The target here is matrix metalloproteinase-19 from the aphid *Schizaphis graminum*; the chain used may be only one domain of it. Matrix metalloproteinases are enzymes best known for cutting proteins of the extracellular matrix. The binder is a minibinder of 84 residues whose two long helices lie against the target.

Target sequence: MDYGFPHFVNKVDAVMIHGIPQITYLFSGEYFWVYDDQHKLLLQRHRSIKEHFKGVKTPIDDVLTWKSGDTYFFTGNQYWKFNHKHNTTENGYPKNAAEFLLGCNP

Starting binder sequence: SKKKKKKKAQKKMEKILEEHRKKHKKLIKNDQEKVNKAIKNNDDDDDDDLVEKIFKHMEEFKEEKQKSEQEFQDQMEKVAKQLQ

Folding the sequences together gives this model.
């Protein structure tokens, strides 16, 4: 019997830490899990990335949170800036990962 | 020239990004191994202890990831300043 963690059934692909208070999102394949690790609560089980992180390409290779609070998803040689208000990637993405800092904050 | 300086900085940034992504995958792999070991060692009567151990490992991973992201951002900002 799994306990709602992706570790039991799948390899974890990437992790996002977001919000105030901080919430942990685990990504695996086409799904994600939401945890409040401060209160040790599983908030959501295996939710669809496609339905809740619109525009993000799976499987996710990495998630990066920038100092500005912006979230970037990386898959292959591409990256997407994510808009948390609308739960979708921003217009003008994907961009080539090699251009990450040259493109995101001049 | 400014073109040579920009190209050199871009190569540095690409290398730093690649190393950072490798470091994050290694952090995730280490967390997966710790959790898998806890699962293998669990008695059926200790499910609450297992969940507590898993959340402890996740919190340790969270702290390491945030620290690594700060270090990555500092490195990238230093290279970006060299373009000026």
């Amino acid at each position: 019997m799994d306990y709602g963690f992706p570790h039991f059934v799948n390899k974890v692909d990437a992790v996002m830490i977001h919000g105030i208070p901080q919430i942990t999102y685990l990504f695996s394949g086409e799904y994600f899990w939401v945890y409040d690790d401060q209160h040790k609560l599983l908030l959501q089980r295996h939710r669809s990335i496609k339905e809740h992180f619109k525009g993000v390409k799976t499987p996710i290779d990495d998630v990066l949170t920038w100092k500005s609070g912006d979230t970037y998803f990386f898959t292959g040689n591409q990256y997407w800036k994510f808009n948390h208000k609308h739960n979708t990637t921003e217009n003008g993405y994907p961009k080539n990962a090699a251009e990450f800092l040259l493109g995101c904050n001049p | 020239s400014k073109k040579k300086k920009k190209k050199k900085a871009q190569k540095k940034m690409e290398k730093i990004l690649e190393e950072h992504r490798k470091k994050h995958k290694k952090l995730i792999k280490n967390d997966q191994e710790k959790v898998n070991k806890a699962i293998k060692n669990n008695d059926d009567d200790d499910d609450d202890d297992l969940v507590e151990k898993i959340f402890k490992h996740m919190e340790e991973f969270k702290e390491e990831k945030q620290k690594s992201e700060q270090e990555f951002q500092d490195q990238m900002e230093k290279v970006a300043k060299q373009l000026q």

The site is a mix of greasy and charged patches. At one end sit the target's Tyr3, Phe5 and Phe8. The middle offers Val15, Ile17, Leu26 and Tyr35, with Asp37 and Lys40 close by. At the other end, Leu64, Trp66, Phe74, Phe100, Leu101 and Leu102 form a greasy surface, flanked by the acids Asp61 and Asp62 and by Lys67. In the starting binder, helix 1 runs past the acids and helix 2 crosses the middle.

Every structure and every verdict below is computed: complexes are predicted, then ranked on how good their interfaces look, and nothing has been measured in a lab. Each round changes the running best, and a change is kept only if the prediction improves.

What happens if a charge goes into the middle of helix 2, with Ile54→Asp? The variant is a poorer predicted binder, so the starting design remains the running best. Ile54 sits against the target's Phe5 and Phe8, and with Asp there the model can't place the binder reliably. The likely reason is that a negative charge is a bad match for two greasy aromatic rings.

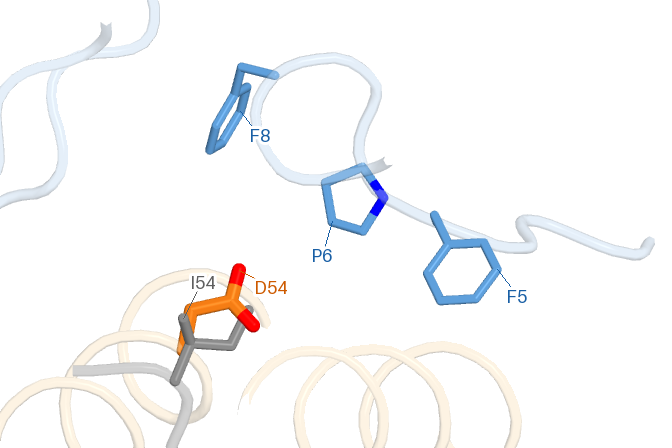
Binder Ile54→Asp near the target's Phe5, Pro6 and Phe8, with the old side chain in gray, the new one in orange and target residues in blue. Dashes in these pictures mark polar contacts in a single prediction; the text follows the consensus of the predictions, so the two can differ.

Can three changes at once, Arg21→Leu on helix 1 with Phe55→Tyr and Gln66→Lys on helix 2, do better? By the model, this version is less likely to bind, and it is dropped. Arg21 gives up its salt bridge with the target's Asp61 and only packs on Asp62 as Leu. Tyr55 leaves Phe5, Tyr35, Lys40 and Leu41 for Leu42, while Lys66 keeps Ile17 but loses its hydrogen bond to Gln22. Losing the positive charge beside the acids may contribute, though the round can't separate the three.

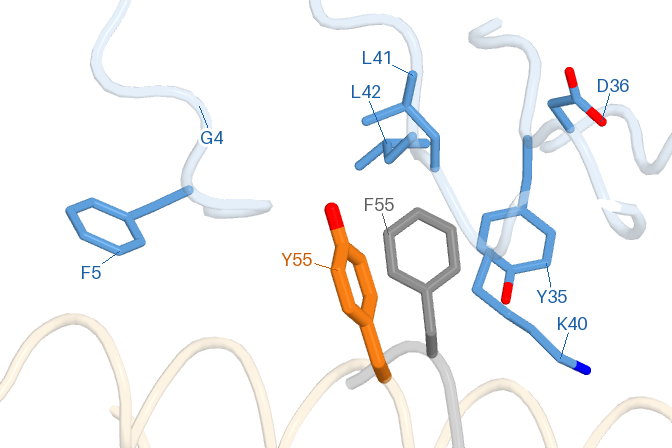
Binder Phe55→Tyr near the target's Gly4, Phe5, Tyr35, Asp36, Lys40, Leu41 and Leu42.

What about the far ends of the two helices, with Val35→His on helix 1 and Leu83→Val on helix 2? The pair is predicted to destabilize the complex, and the running best stands. Residue 35 moves from the target's His7 to Val9, and Val83 loses even the faint touch Leu83 had on Leu102. Nearby, Asp31 and Gln32 let go of His7. Val is smaller than Leu, which may explain the lost touch, but which change matters more is unknown.

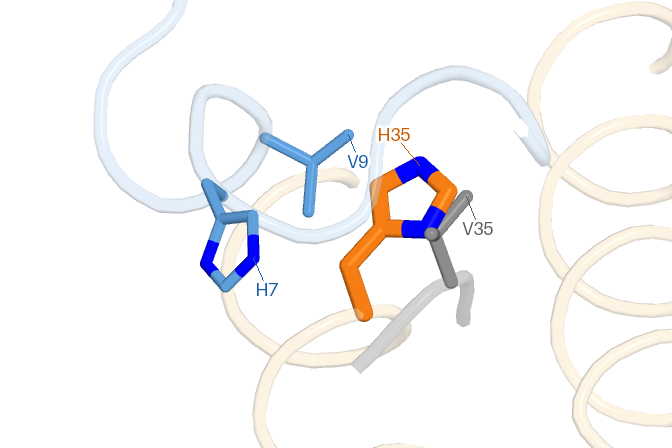
Binder Val35→His near the target's His7 and Val9.

If a charge is one test of position 54, what does removing the side chain do, with Ile54→Gly? Again the result is a poorer predicted binder, and Ile54 stays. Gly only grazes Phe5 and no longer reaches Phe8, and Asp47 loses its hydrogen bond to Tyr3. A new salt bridge between the binder's Glu59 and the target's Lys40 doesn't make up for it. Gly has no side chain to fill the greasy spot, which is probably the cost.

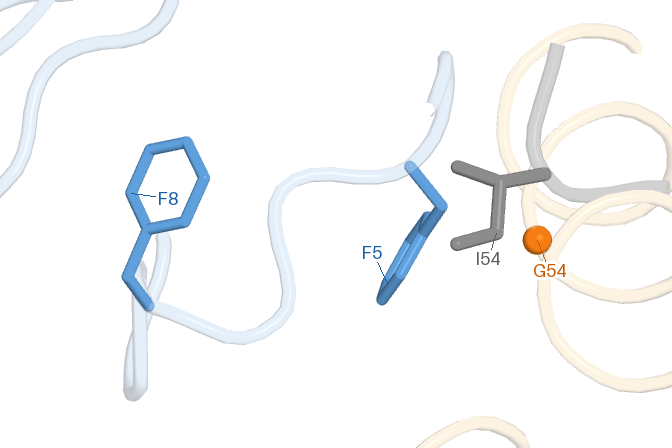
Binder Ile54→Gly near the target's Phe5 and Phe8.

Could a wider reshuffle help: Met13→Arg, Glu14→Asp and Ile28→Leu on helix 1, plus Phe61→Tyr on helix 2? The model rates the combination less likely to bind, so none of it is carried forward. Met13 packs on the target's Leu101 and Leu102, whereas Arg13 merely brushes that area. Asp14 has only a light touch on Ala98, Leu28 swaps Ala14 for Asp13, and Tyr61 still packs on Val15. A charged Arg is a poor fit for a leucine patch, which may be part of the loss.

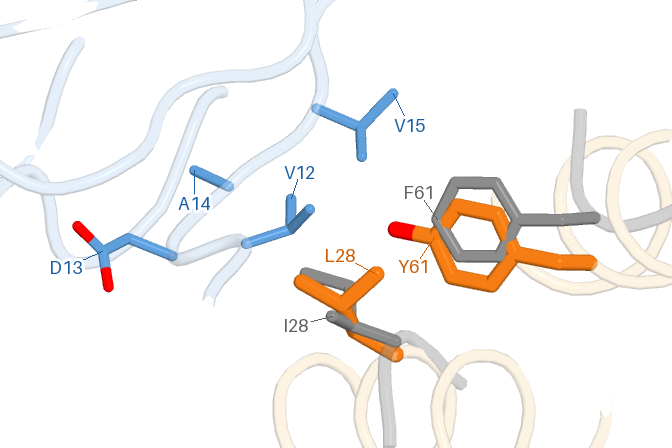
Binder Ile28→Leu and Phe61→Tyr near the target's Val12, Asp13, Ala14 and Val15.

Is Gln66, on the face of helix 2 near the target's Ile17, better replaced by a greasy residue, Gln66→Leu? This single change is predicted to stabilize the complex, and it becomes the running best. Leu66 still packs on Ile17 but gives up the hydrogen bond to Gln22. Elsewhere, His20 gains a hydrogen bond to Asp62, and His24 gains one to the backbone of Asp61. A greasy side chain suits Ile17, which probably outweighs the lost polar contact.

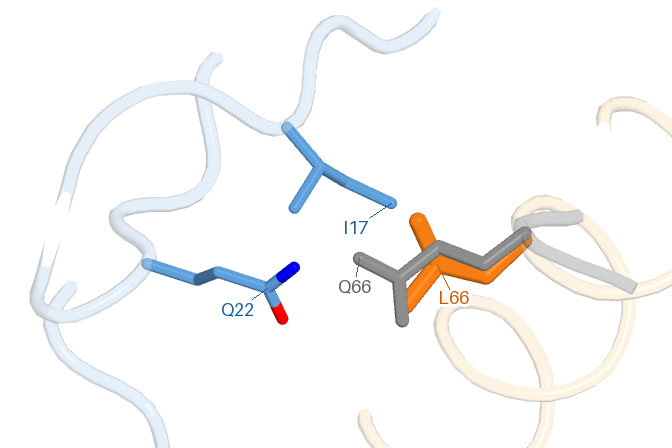
Binder Gln66→Leu near the target's Ile17 and Gln22.

With Leu66 in place, what do Val51→Pro and Asp74→Leu do to helix 2? The pair is a much poorer predicted binder, and the running best is unchanged. Pro51 still packs on the target's Tyr3, but Leu74 loses the salt bridge that Asp74 makes with Lys67. His24 also loses its contacts with Ala14 and the backbone of Asp61. Proline tends to break helices, a plausible source of trouble, although the lost charge pair came in the same round.

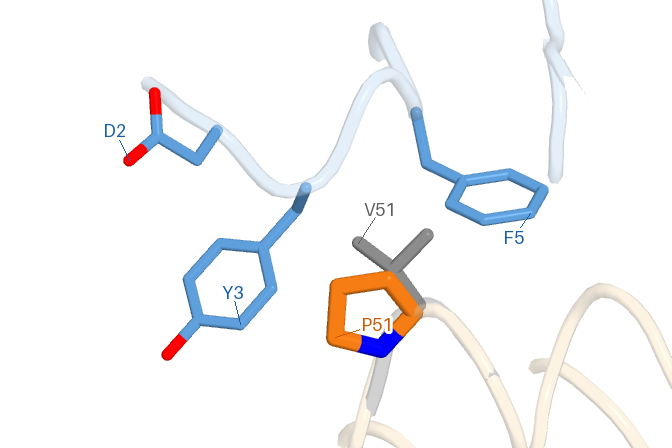
Binder Val51→Pro near the target's Asp2, Tyr3 and Phe5.

How about four smaller side chains: His24→Ala on helix 1, Asp45→Gly in the loop, and Phe61→His and Gln73→Asn on helix 2? Together they are predicted to destabilize the complex strongly, so the round is discarded. Ala24 loses the hydrogen bonds to Asp61 and Asp62, and His61 loses Val15. Asn73 keeps every contact of Gln73, to Thr65, Trp66 and Lys67, and residue 45 touches nothing before or after. The whole binder also shifts. Ala can't hydrogen bond through its side chain, which may explain part of the damage.

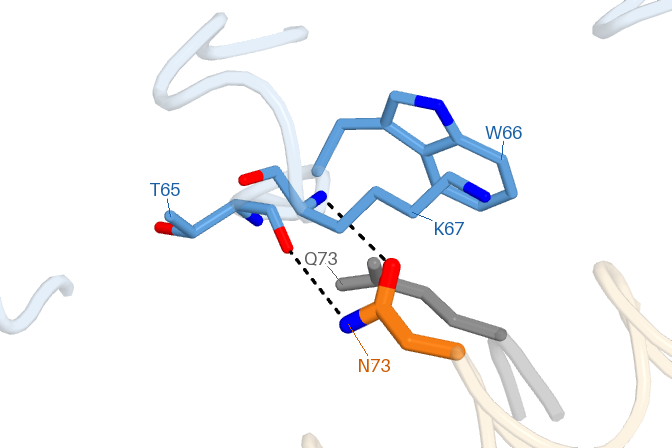
Binder Gln73→Asn near the target's Thr65, Trp66 and Lys67.

Phe61→Tyr has so far appeared only in company; what does it do alone? On its own it makes a far poorer predicted binder, and Phe61 is kept. Phe61 packs on the target's Val15, and with Tyr the model finds no placement it trusts. Tyr adds a polar hydroxyl, which may sit badly beside a valine. Yet Tyr61 still reached Val15 in the earlier mixed round, so the contacts don't account for so large a drop.

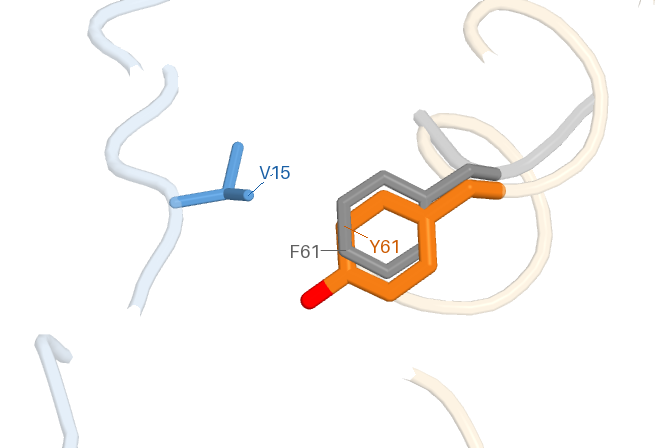
Binder Phe61→Tyr near the target's Val15.

Can helix 2 take a repacking of its greasy face, with Phe55→Val, Glu69→Met, Phe72→Val and Gln73→Phe? The model makes this much less likely to bind, and the running best holds. Phe55 covers Phe5, Tyr35, Asp37, Lys40 and Leu41, while Phe72 covers Leu64, Trp66 and Phe100. Glu69 packs on Leu64, and Gln73 hydrogen bonds to the backbone of Thr65 and Lys67. None of these contacts can be read with any trust in the variant. Val72 offers less surface than Phe to the aromatic patch, one possible cause among four.

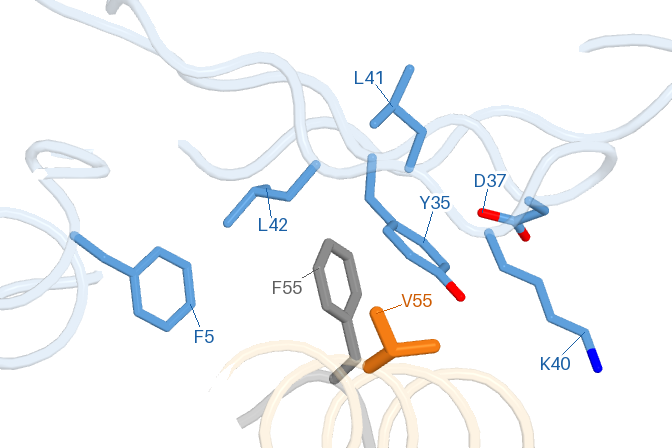
Binder Phe55→Val near the target's Phe5, Tyr35, Asp37, Lys40, Leu41 and Leu42.

Does Phe55→Val fare differently with other partners: His20→Asn and Val35→Glu on helix 1, and Glu52→Asn on helix 2? This set also gives a poorer predicted binder, and it goes no further. Val55 keeps only Lys40 from the wide contact of Phe55. Asn52 loses its salt bridge with Lys40, though Glu59 picks one up. Asn20 keeps its hydrogen bond to Asp62 but not its packing on Leu64, and Glu35 barely reaches Val9. The smaller Val55 covers less of the target, but the round doesn't show which change costs most.

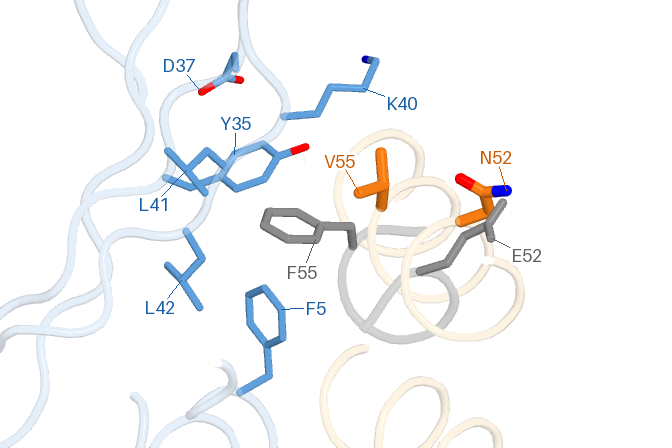
Binder Phe55→Val and Glu52→Asn near the target's Phe5, Tyr35, Asp37, Lys40, Leu41 and Leu42.

What if position 55 becomes charged, with Phe55→Arg, alongside Glu69→Ser and Asp74→Asn on the same helix? The trio is predicted to destabilize the complex badly, and the running best stays put. The model loses its grip on how the two proteins fit, so the new contacts are unknown. At stake are Phe55's broad contact, Glu69's packing on Leu64 and Asp74's salt bridge with Lys67. Arg55 would bring a positive charge towards the target's Lys40, and like charges repel, so that is one candidate.

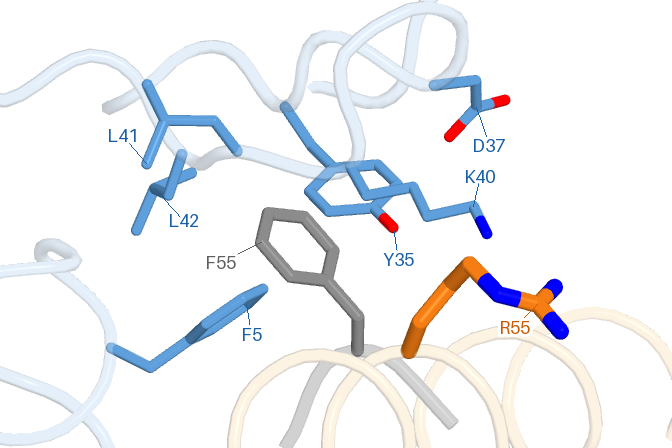
Binder Phe55→Arg near the target's Phe5, Tyr35, Asp37, Lys40, Leu41 and Leu42.

Could helix 1 gain from Gln10→Phe, Arg21→His and Asn36→Arg, with Glu59→Arg on helix 2? Yes: this is a better predicted binder, and all four changes enter the running best. Phe10 spreads from Leu102 onto Ala98 and Leu101 as well. His21 trades the salt bridge with Asp61 for a hydrogen bond to Asp62 and packing on Asp62 and Phe74. Arg59 hydrogen bonds to the backbone of Asp37, while Arg36 finds no steady partner. Phe's larger greasy surface suits the leucines, a likely contributor, though no change is tested alone.

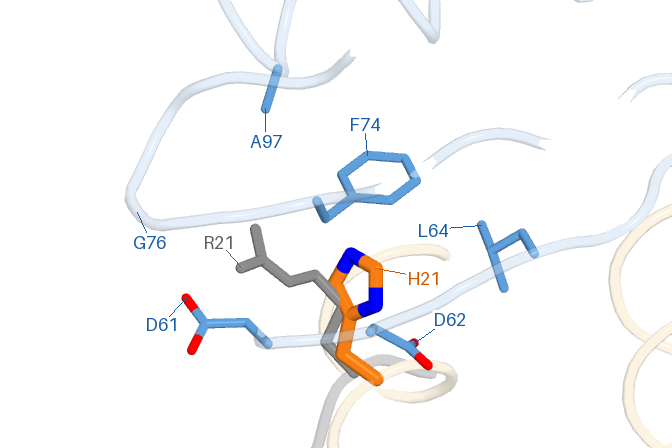
Binder Arg21→His near the target's Asp61, Asp62, Leu64, Phe74, Gly76 and Ala97.

Do those two new helix 1 residues have better alternatives, in Phe10→Tyr and His21→Phe? The double change is less likely to bind, by the model, so Phe10 and His21 remain. Tyr10 holds on to Leu102 but not to Ala98 or Leu101. Phe21 packs on Asp62, Leu64 and Phe74 but loses the hydrogen bond to Asp62. Phe has no polar group to offer that acid, which may be part of the cost.

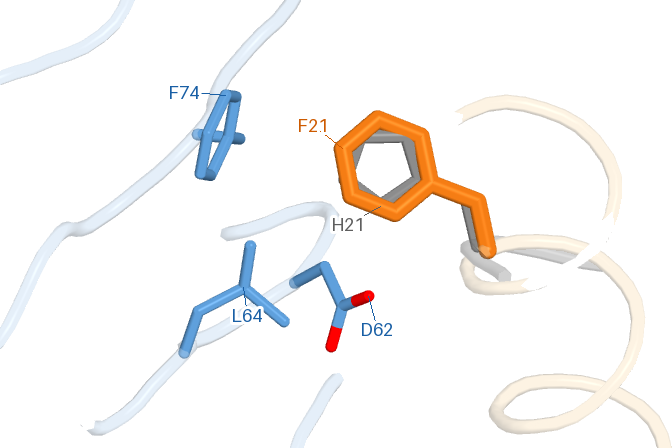
Binder His21→Phe near the target's Asp62, Leu64 and Phe74.

What do Lys62→His, mid-helix 2, and Ala80→Met, near its end, change? The result is a poorer predicted binder, and neither is kept. His62 still packs on Ile17 but loses the salt bridge that Lys62 makes with Asp37. Met80 gains packing on Cys104. Arg59 also drops its hydrogen bond to the backbone of Asp37 and ends up near Lys40, a like charge. His is less reliably positive than Lys, so it is probably a weaker partner for Asp37.

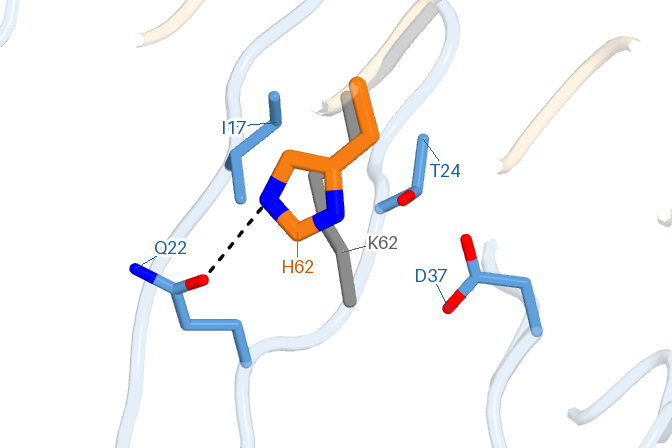
Binder Lys62→His near the target's Ile17, Gln22, Thr24 and Asp37.

Can helix 2 trade grease for polarity at one end and do the reverse in the middle, with Val51→Lys, Phe55→Asn and Lys65→Phe? The trio is predicted to stabilize the complex and becomes the running best. Lys51 lets go of Tyr3, and Asn55 swaps a broad contact for one hydrogen bond to Tyr35. Phe65 gives up hydrogen bonds to the backbone of Val15 and Val63 but packs on both Val15 and Ile17. An aromatic ring suits those aliphatic neighbors, so Phe65 may be what pays for the losses, though this remains a guess.

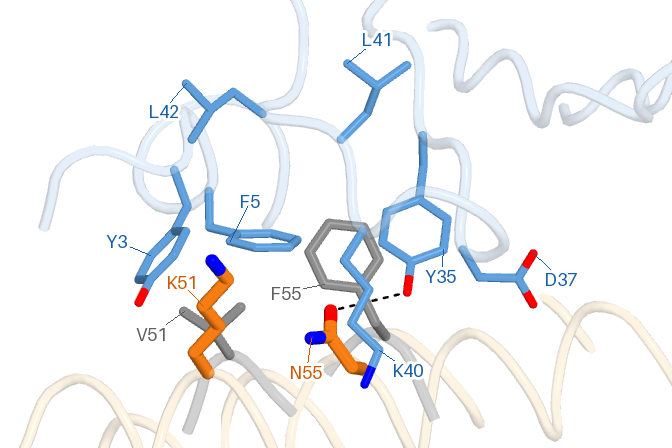
Binder Phe55→Asn and Val51→Lys near the target's Tyr3, Phe5, Tyr35, Asp37, Lys40, Leu41 and Leu42.

Next, what do Glu14→Asn and Val35→Leu on helix 1 do together with Glu69→Lys on helix 2? The model sees practically no difference, so the running best is left as it is. Asn14 packs on Leu101 just as Glu14 did, and Leu35 settles more firmly on Phe8 and Val9. Lys69 gains a hydrogen bond to the backbone of Thr65. Against that, Phe72 loses Leu64, Gln73 loses its hydrogen bond to Thr65, and Asp74 loses its salt bridge with Lys67. Gains and losses seem to cancel.

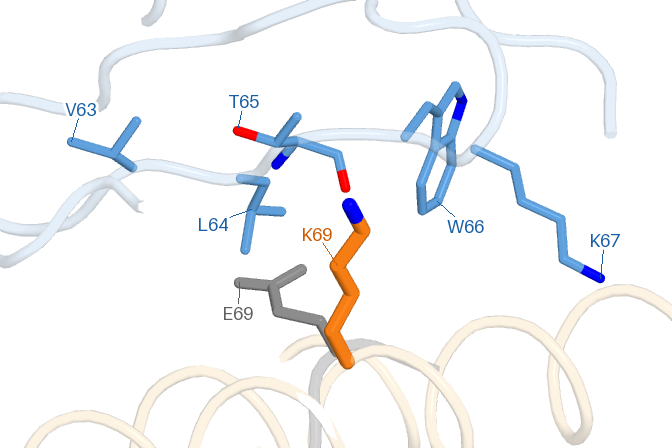
Binder Glu69→Lys near the target's Val63, Leu64, Thr65, Trp66 and Lys67.

And if position 69 takes the other long positive side chain, Glu69→Arg, with Ala80→Glu further along helix 2? This pair is a better predicted binder, and it is the new running best. Arg69 hydrogen bonds to Thr65 and to the backbone of Ile17, where Glu69 had only a faint touch. Glu80 forms a salt bridge with Lys67, replacing the one Asp74 loses. Opposite charges attract, so Glu80 plausibly helps, but the two changes are never separated.

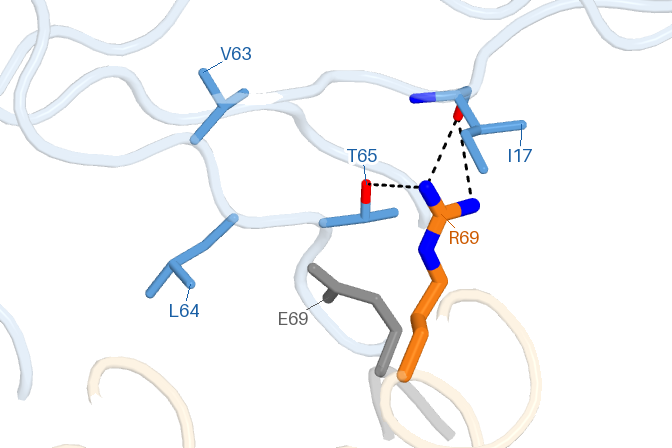
Binder Glu69→Arg near the target's Ile17, Val63, Leu64 and Thr65.

Would an aromatic residue at the start of helix 2, Asp47→Phe, make more of the target's Tyr3? It is predicted to destabilize the complex by a wide margin, and Asp47 stays. Asp47 barely meets Tyr3 in the running best, and the Phe variant has no placement the model stands behind. So slight a contact can't explain so large a drop, and the cause stays open.

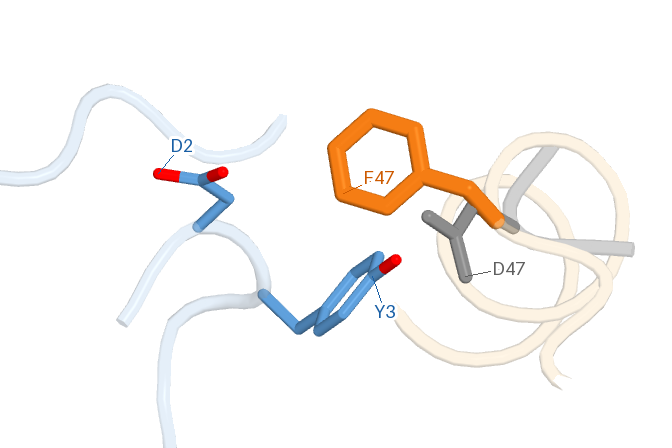
Binder Asp47→Phe, laid onto the earlier design's pose, near the target's Asp2 and Tyr3.

The overall best is therefore the design that gained Arg69 and Glu80, on top of Leu66, Phe10, His21, Arg36, Arg59, Lys51, Asn55 and Phe65. It is predicted to be a far better binder than the starting design, though whether it binds in reality is unknown.

Final binder sequence: SKKKKKKKAFKKMEKILEEHHKKHKKLIKNDQEKVRKAIKNNDDDDDDDLKEKINKHMREFKEEFLKSRQEFQDQMEKVEKQLQ

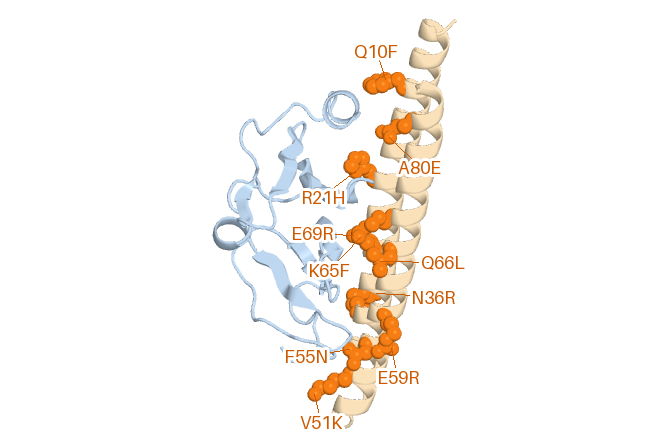
The whole final complex, with the target in pale blue, the binder in pale orange and the side chains that differ from the start as orange spheres.

What does this target want from a binder? The predictions favor greasy side chains where helix 2 crosses the middle of the site. Ile54 belongs against Phe5, since both Asp and Gly do worse there. Phe61 belongs on Val15, since even Tyr alone costs a great deal. Leu66 suits Ile17, and Phe65 probably helps beside it. On helix 1, Phe10 and Met13 appear to suit the leucines at 101 and 102, though both were tested only in groups.

Charged and polar partners matter around that core. His21 and His24 both hydrogen bond to Asp62, and the rounds that replaced them with greasy residues did worse. Lys62 pairs with Asp37, Arg69 reaches Thr65 and Ile17, and an acid such as Glu80 answers Lys67. Position 55 is less clear: Asn arrived in a winning group, while Tyr, Val and Arg all came in losing ones.

The predictions advise against a charge facing Phe5, proline inside helix 2, or Phe in place of Asp47. The single changes at 47, 54, 61 and 66 are the firmest lessons; the rest come from groups and deserve testing one at a time.